# Designing a nanobody against the repressor YvoA

The target is the HTH-type transcriptional repressor YvoA from Oscillospiraceae.

Target sequence: MLIRIDLQSDVPLYLQLRNELVLAIAAGQLLPGQKLPSVRQLAGQLGVNAMTVQKSYNLLKAQGFVVTDRKRGTVVSSTPPSGQACCAQLQDDLALLAAQAGIGGLSQQEFLQLCAQCYRSITQKPAGEGGDTPCSS

Starting nanobody, numbered sequentially along the chain: QVQLQESGGGLVQPGGSLRLSCAASGTTVDSWNMGWYRQAPGKERELVASIWSGGDTDYAESVEGRFTISRDNVKNTLYLQMNSLKPEDTAMYYCRDGDTKSWGQGTQVTVSS

Folding the sequences together gives this model.
């Protein structure tokens, strides 16, 4: 399944949906230029409020992962933001993850290896089969 | 495992019609997005049409109004009705399941007099 939502999670639904769509884009399940479903249709399919989906789409748009096309609706961006364009937020997020890793006893080399493995796993995710993730044993 | 098999391609004169079929096995009816792509020699593969499980469709501007994508969830089959075919529609046509990133082997469509 392309999108997985956990109604039991403490993570807000709009963030879960945003994260799932970013992961699907990164994995190549959603291609540049591809149209996303309407807010109403996706909300019905997921069993969530339409405002949840609208909020997710607005966040994706603000972050440059999708664009509004006047005729087609919401479309995956063909020119996503560069790492430099979001460098400050990326750095802030990484600092917190690195701190968590360090408190947990991971060396710098172990943390960097984990990052590289996660990056490869997400961007090279194989079709439909159980792939290893760096965060699973 | 997902397997996709296209059929219905062939040689047709300009202005003619063809209907492509893509039979899917191993894919469930809950596939969120499926589509047709095409690749002409020396060009990159491009989207022709896509359909979401809820019925939302999308078409390349070059085929809008001439092509129609549909799916039969009971037969687990995706269709592309191609009308008013032009020489520039000549390409290998591929079926894609977005959920699994699977592609079919392709079916050749050739439009020439």
């Amino acid at each position: 399944m392309l999108i997985r939502i956990d109604l039991q999670s403490d993570v807000p639904l709009y963030l879960q949906l945003r994260n799932e769509l970013v992961l699907a884009i990164a994995a190549g399940q959603l291609l540049p230029g591809q149209k996303l479903p309407s807010v109403r249709q996706l909300a019905g399919q997921l069993g969530v409020n339409a405002m949840t989906v609208q909020k997710s789409y607005n966040l994706l748009k603000a972050q440059g992962f999708v664009v509004t096309d006047r005729k087609r609706g919401t479309v995956v961006s063909s020119t996503p933001p560069s790492g430099q364009a979001c460098c400050a937020q990326l750095q802030d997020d990484l600092a917190l993850l690195a701190a968590q890793a360090g408190i947990g006893g991971l060396s710098q080399q172990e943390f960097l290896q984990l990052c590289a493995q996660c990056y490869r796993s997400i961007t090279q995710k194989p079709a439909g089969e159980g792939g290893d993730t760096p965060c699973s044993s | 495992q997902v397997q996709l098999q296209e059929s219905g391609g062939g040689l047709v004169q300009p202005g003619g019609s063809l209907r492509l079929s893509c039979a899917a096995s191993g894919t469930t009816v809950d596939s969120w997005n499926m589509g047709w792509y095409r690749q002409a020699p020396g060009k990159e593969r491009e989207l022709v049409a896509s359909i979401w499980s809820g019925g939302d469709t999308d078409y390349a501007e070059s085929v809008e109004g001439r092509f129609t994508i549909s799916r039969d969830n009971v037969k687990n089959t995706l269709y592309l009705q191609m009308n008013s075919l032009k020489p520039e529609d000549t390409a290998m046509y591929y079926c894609r399941d977005g959920d699994t990133k699977s592609w079919g082997q392709g079916t050749q469509v050739t439009v020439s007099s």

All structures and binding effects described here come from computation, and none has been measured.

## 1. W52F and D56S

Does the W52F, D56S variant hold onto the target as well as the starting nanobody? No, it is predicted to hold on far less well, so the start remains the parent sequence.

Both positions lie in the binder's CDR2 loop. W52 rests against target L2, L30, L36 and P37 and hydrogen-bonds to the K35 backbone, while D56 hydrogen-bonds to target S38 and Q41. Phenylalanine lacks tryptophan's ring NH, and serine is shorter than aspartate and uncharged, so either could be responsible. The variant cannot be placed reliably on the target, which leaves its own contacts unknown.

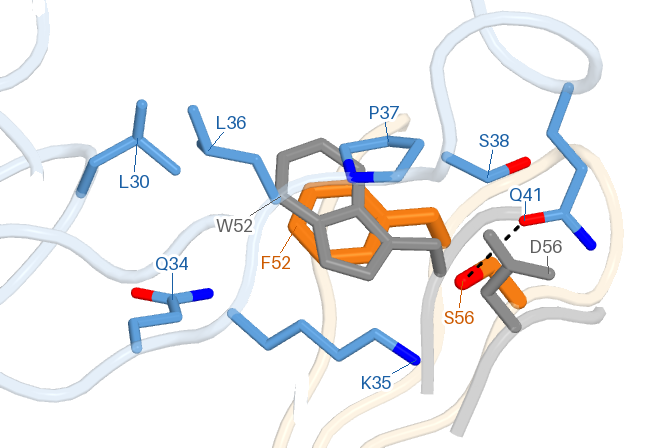
W52F and D56S near target K35, P37 and S38, with old side chains gray, new ones orange and target residues blue. Only one of the repeated predictions is pictured each time, with dashes for its possible hydrogen bonds; the text counts only contacts that most of the models share.

## 2. D30N, D58G and D99M

What do D30N, D58G and D99M do to the interaction? They loosen it greatly in the prediction and are dropped.

Binder D58, in CDR2, lies against target K35 and forms a salt bridge with R72, which glycine cannot do. That seems the likeliest cost, since D30 in CDR1 only grazes target M1 and D99 in CDR3 bonds to target Q29 through its own backbone. No dependable complex emerges to confirm this.

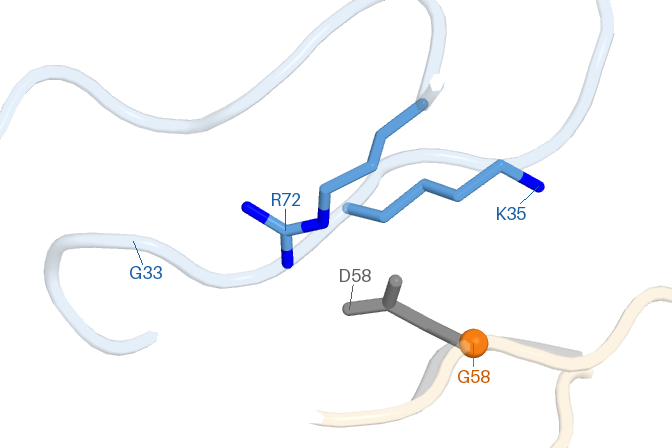
D58G, overlaid on the parent's pose, near target K35 and R72.

## 3. D56L and K101T

Would D56L and K101T help or hurt? They are predicted to hurt badly, and the parent sequence stays.

Leucine is about the size of aspartate, but its side chain cannot hydrogen-bond to target S38. In CDR3, K101 stretches along target G28 and Q29 and bonds to the A27 backbone, a reach threonine probably lacks. The variant's position is uncertain, and either loss could matter.

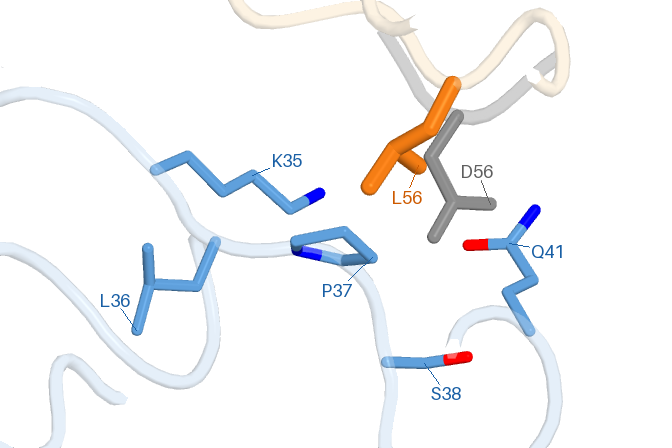
D56L beside target P37, S38 and Q41.

## 4. N33K, D56N and S102D

Is it true that the N33K, D56N, S102D variant and the parent sequence bind about equally? No, its computed binding is far worse, and it is set aside.

N33 in CDR1 hydrogen-bonds to target Q34, whereas S102 in CDR3 has no lasting contact. Lysine may be too long for the first role, and asparagine at 56 keeps aspartate's shape but gives up the charge that can strengthen bonds to target S38. Without a trustworthy structure, these remain guesses.

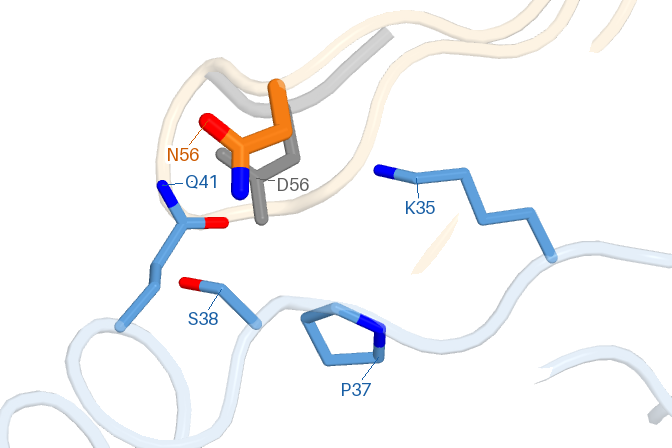
D56N, superimposed on the parent's pose, near target S38 and Q41.

## 5. W32L, W52V and K101Y

How do W32L, W52V and K101Y affect binding? They severely impair predicted binding, and none is kept.

W32 in CDR1 covers a largely hydrophobic patch formed by target M1, L2, I3, L42, Q45 and L46. Shrinking both it and binder W52 probably sacrifices much buried surface, while tyrosine puts a stiff ring where a flexible lysine meets target A27 to Q29. No clear binding arrangement remains.

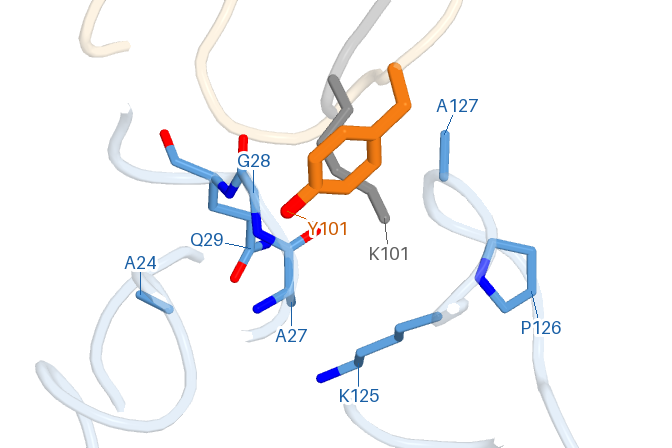
K101Y, laid onto the parent's pose, near target A27, G28 and Q29.

## 6. W52Y and R96H

Is W52Y with R96H an upgrade? No, it is a steep predicted downgrade, and the parent sequence stands.

Tyrosine is aromatic, but its hydroxyl is placed differently from tryptophan's NH and may miss the target K35 backbone. R96 in CDR3 bonds to the target G28 backbone and leans on L31, which the shorter histidine may not reach. The modelled complex is too uncertain to separate these possibilities.

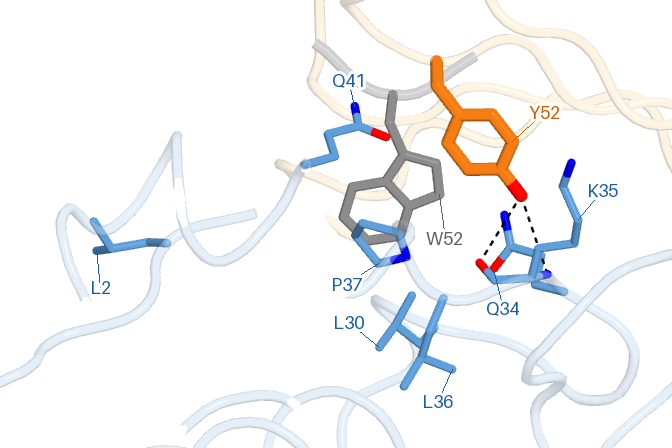
W52Y among target L30, K35, L36 and P37.

## 7. D30N and D56Q

Does the D30N, D56Q variant keep its hold on the target? No, its expected hold is much weaker, so it is discarded.

No reliable placement is found. Since binder D30 hardly meets the target, suspicion falls on D56Q: glutamine is neutral and one carbon longer, which could spoil the hydrogen bonds to target S38.

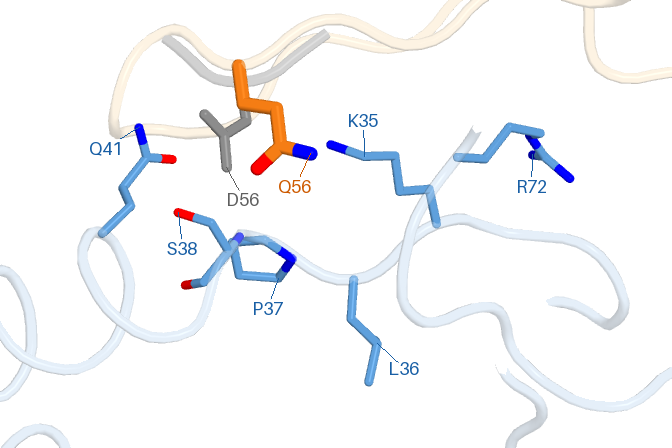
D56Q, overlaid on the parent's pose, near target K35, S38 and Q41.

## 8. T28S and N33L

What do T28S and N33L do to the interaction? They are predicted to tighten it, and this variant becomes the parent sequence.

Both sit in CDR1, where position 28 has no consistent target contact before or after. L33 trades asparagine's hydrogen bond to target Q34 for packing against the same residue, and binder S50 picks up a hydrogen bond to Q34. Elsewhere, the binder's G54 backbone gains a bond to target Q45, and W32 loses its packing with target M1.

Glutamine has a nonpolar stem and a polar tip, so leucine plausibly covers one while serine satisfies the other. A contribution from T28S cannot be excluded.

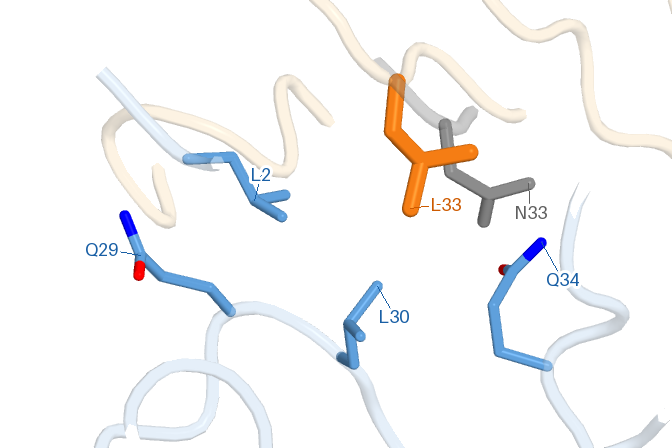
N33L beside target L30 and Q34.

## 9. S53M, G55K and D56T

Would S53M, G55K and D56T help or hurt? They hurt modelled binding heavily and are not carried forward.

In this stretch of CDR2, S53 hydrogen-bonds to target Q45, G55 brushes Q41, and D56 bonds to S38 while nestling against P37 and Q41. Threonine removes the carboxylate, and replacing glycine may strain the turn. With no credible complex, methionine's effect cannot be read separately.

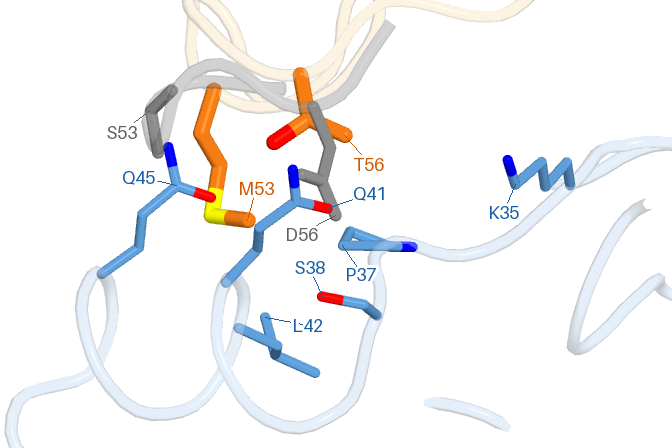
D56T and S53M near target S38, Q41 and Q45.

## 10. D30E, S53L and T100S

Is it true that the D30E, S53L, T100S variant binds about as well as the parent sequence? No, it is predicted to bind better, and all three mutations join T28S and N33L in the parent sequence.

Binder positions 30 and 100 make no steady contact with either side chain. In CDR2, L53 packs against target Q45 where serine offers a hydrogen bond, and binder D99 gains packing against target L2. Leucine covering a glutamine is again a reasonable explanation, although the mutations arrive together and none can claim the gain alone.

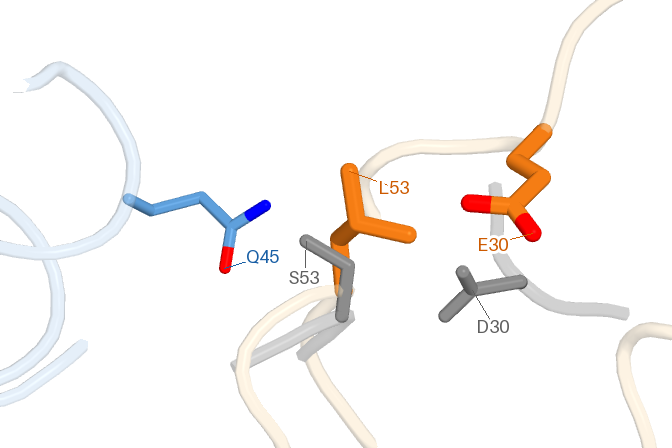
S53L and D30E, shown with target Q45.

## 11. G54S and G98P

How do G54S and G98P change binding? They sharply impair computed binding, and both glycines stay.

G54 in CDR2 only skims target Q41 and Q45, as G98 in CDR3 does target L2 and Q29, so contacts do not explain the result. Glycine allows backbone shapes that other residues, especially proline, resist, and distorted loops may be why the variant finds no definite position.

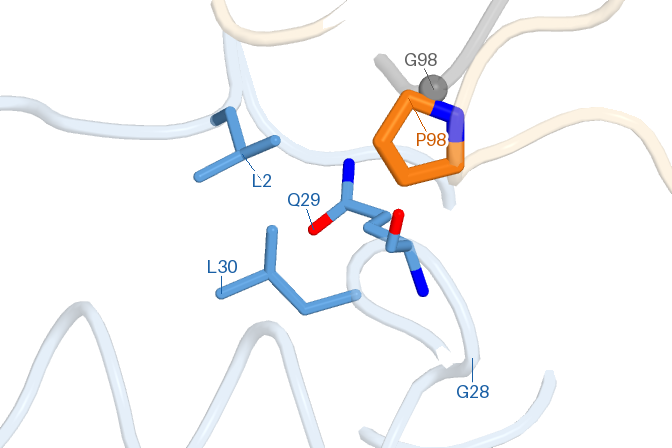
G98P, placed on the parent's pose, near target L2 and Q29.

## 12. L33Y, W52A and L53F

Are L33Y, W52A and L53F an upgrade? No, they are a major downgrade in predicted affinity and are rejected.

Alanine removes the ring that lies against target L30, L36 and P37 and bonds to the K35 backbone. The new aromatics at binder 33 and 53 may also crowd target Q34 and Q45, though their contacts cannot be established.

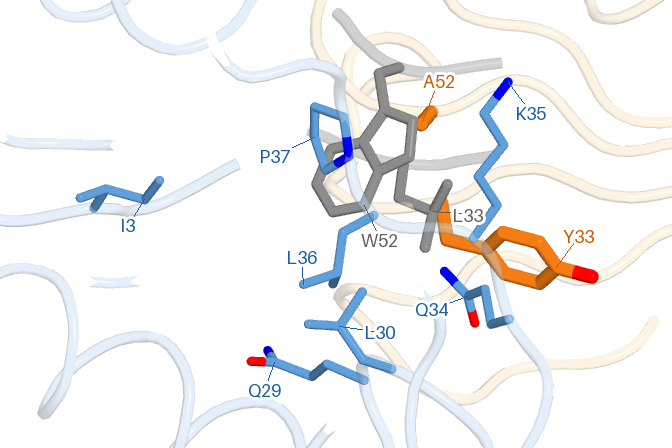
W52A and L33Y near target L30, Q34, L36 and P37.

## 13. L33Y and K101W

Does the L33Y, K101W variant hold on as well as the parent sequence? No, its modelled grip is far weaker, and the parent is retained.

This time binder W52 is intact, yet there is still no convincing complex. Tyrosine may be too bulky beside target Q34, or tryptophan may fail to reproduce lysine's bond to the target A27 backbone.

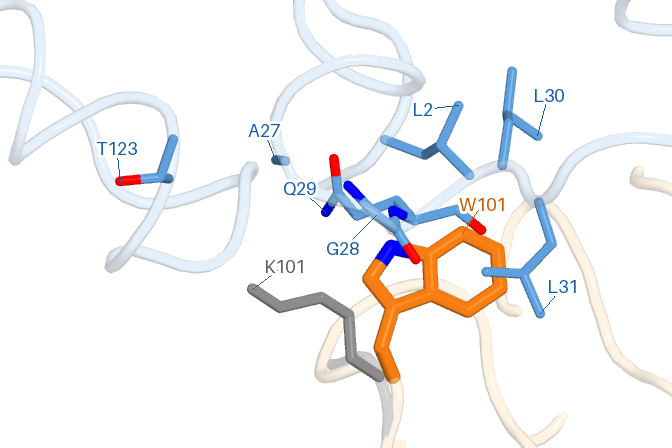
K101W, superimposed on the parent's pose, near target A27, G28 and Q29.

## 14. D56G, D58N and S100D

What do D56G, D58N and S100D do to the interaction? They are expected to loosen it drastically, so none is adopted.

In the current parent, D56 forms a salt bridge with target K35 besides bonding to S38, and D58 pairs with target R72. The variant removes both charges and adds one at CDR3 position 100, which has no regular partner. Its placement is unresolved, but lost charge pairing is a likely cause.

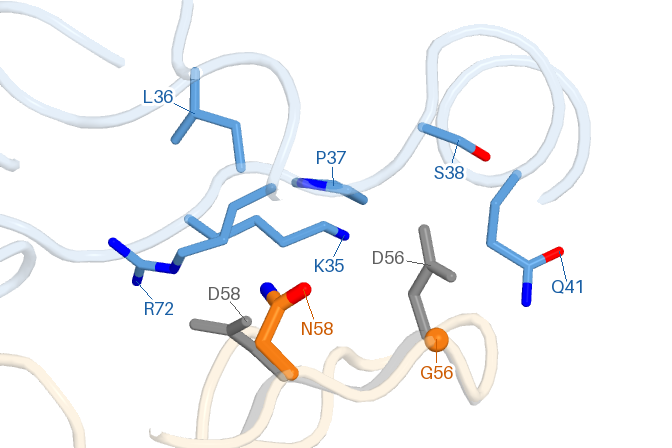
D56G and D58N, laid onto the parent's pose, near target K35, S38 and R72.

## 15. S50N and D58L

Would S50N and D58L, both in CDR2, help or hurt? They hurt greatly by prediction, leaving the parent sequence unchanged.

Leucine might still lie against target K35, but it cannot form a salt bridge with R72. Asparagine can hydrogen-bond, yet may not fit where the smaller S50 meets target Q34. The variant yields no firm structure against which to check either idea.

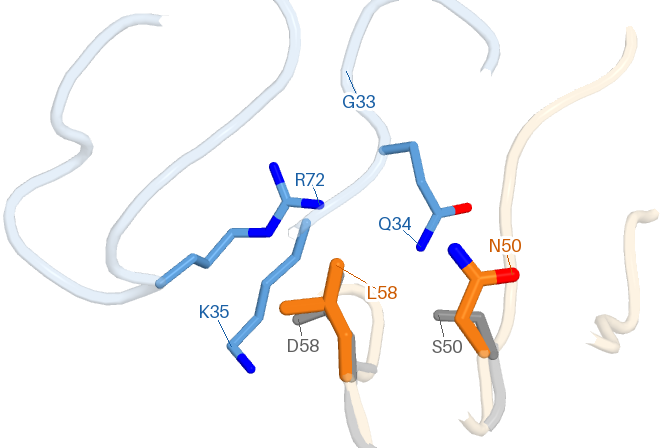
D58L and S50N, overlaid on the parent's pose, near target Q34, K35 and R72.

## 16. W32I, G54S and S100M

Is it true that the W32I, G54S, S100M variant roughly matches the parent sequence? No, it is computed to bind far worse and is dropped.

The parent's W32 spans target M1 to I3 and the helix bearing L42, Q45 and L46, and also hydrogen-bonds to the I3 backbone. Isoleucine is hydrophobic but has neither that breadth nor a ring NH. G54S may add strain, while binder position 100 has no steady contact to lose. The new contacts cannot be assigned.

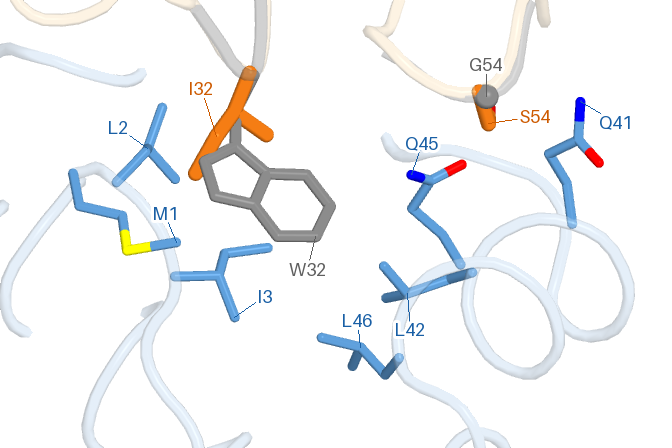
W32I and G54S, placed on the parent's pose, near target I3, L42 and Q45.

## 17. S31T, W52F and K101L

How do S31T, W52F and K101L affect binding? They strongly impair predicted binding, and the parent sequence stays.

S31 in CDR1 has no persistent partner. The other two mutations keep nonpolar surface but remove the groups able to donate hydrogen bonds to the target backbone at K35 and A27. Although the variant's pose is doubtful, this suggests that packing alone falls short at one or both sites.

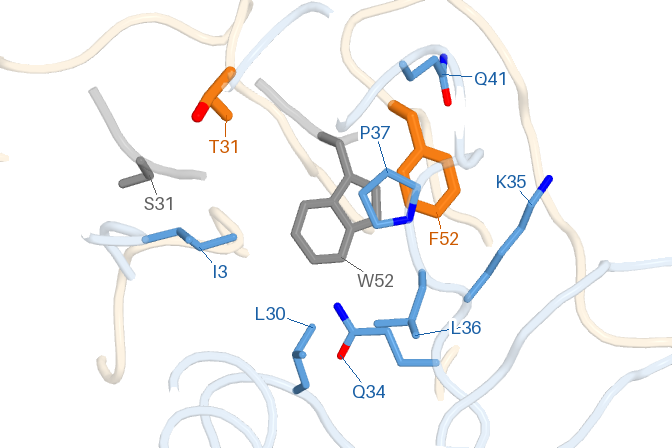
W52F and S31T, shown with target L30, K35, L36 and P37.

## 18. S50K, G54R and D99E

Is the S50K, G54R, D99E variant an upgrade? No, it is a large predicted downgrade and is not kept.

Long, positive side chains replace small CDR2 residues next to target Q34, Q41 and Q45, where they may clash. In CDR3, D99 now lies against target L2 and bonds to its backbone, a fit that the longer glutamate could overshoot. No settled complex shows which matters most.

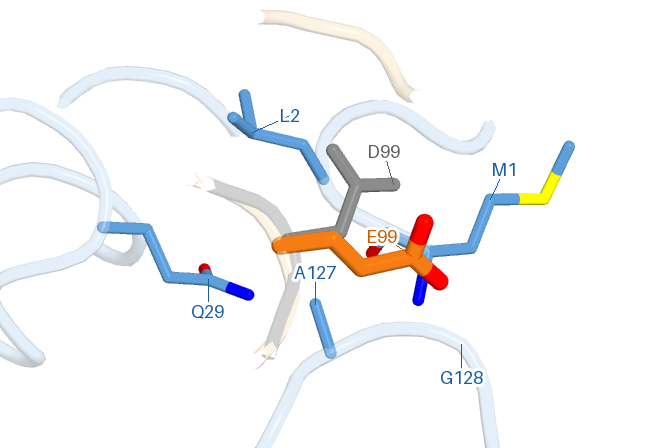
D99E, laid onto the parent's pose, near target M1, L2 and Q29.

## The resulting design and what the target wants

The best design is variant 10, which carries T28S, D30E, N33L, S53L and T100S. It is predicted to bind far better than the start, with a confidently modelled interface.

Its sequence is: QVQLQESGGGLVQPGGSLRLSCAASGTSVESWLMGWYRQAPGKERELVASIWLGGDTDYAESVEGRFTISRDNVKNTLYLQMNSLKPEDTAMYYCRDGDSKSWGQGTQVTVSS

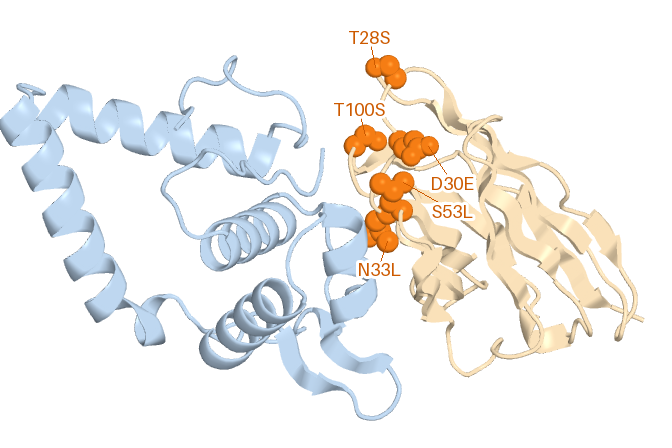
The whole final complex, with the target pale blue, the binder pale orange and side chains that differ from the start as orange spheres.

The predictions favor tryptophans at binder positions 32 and 52, each combining broad hydrophobic packing with a hydrogen bond to the target backbone. They also favor aspartates at 56 and 58, facing target K35, S38 and R72. Leucines at 33 and 53 suit target Q34 and Q45, with the small binder S50 supplying a hydrogen bond to Q34. In CDR3, R96, D99 and K101 engage target L2 and the stretch from A27 to L31, and framework Y37 adds packing against L31.

The predictions disfavor variants that shrink the tryptophans, neutralize the CDR2 aspartates, replace R96, K101 or the loop glycines, enlarge S50, or put aromatics at 33 and 53. Because every variant combines mutations, these preferences are inferences about individual positions. Together they favor keeping the aromatic and charged anchors while adding moderately sized nonpolar side chains against target Q34 and Q45.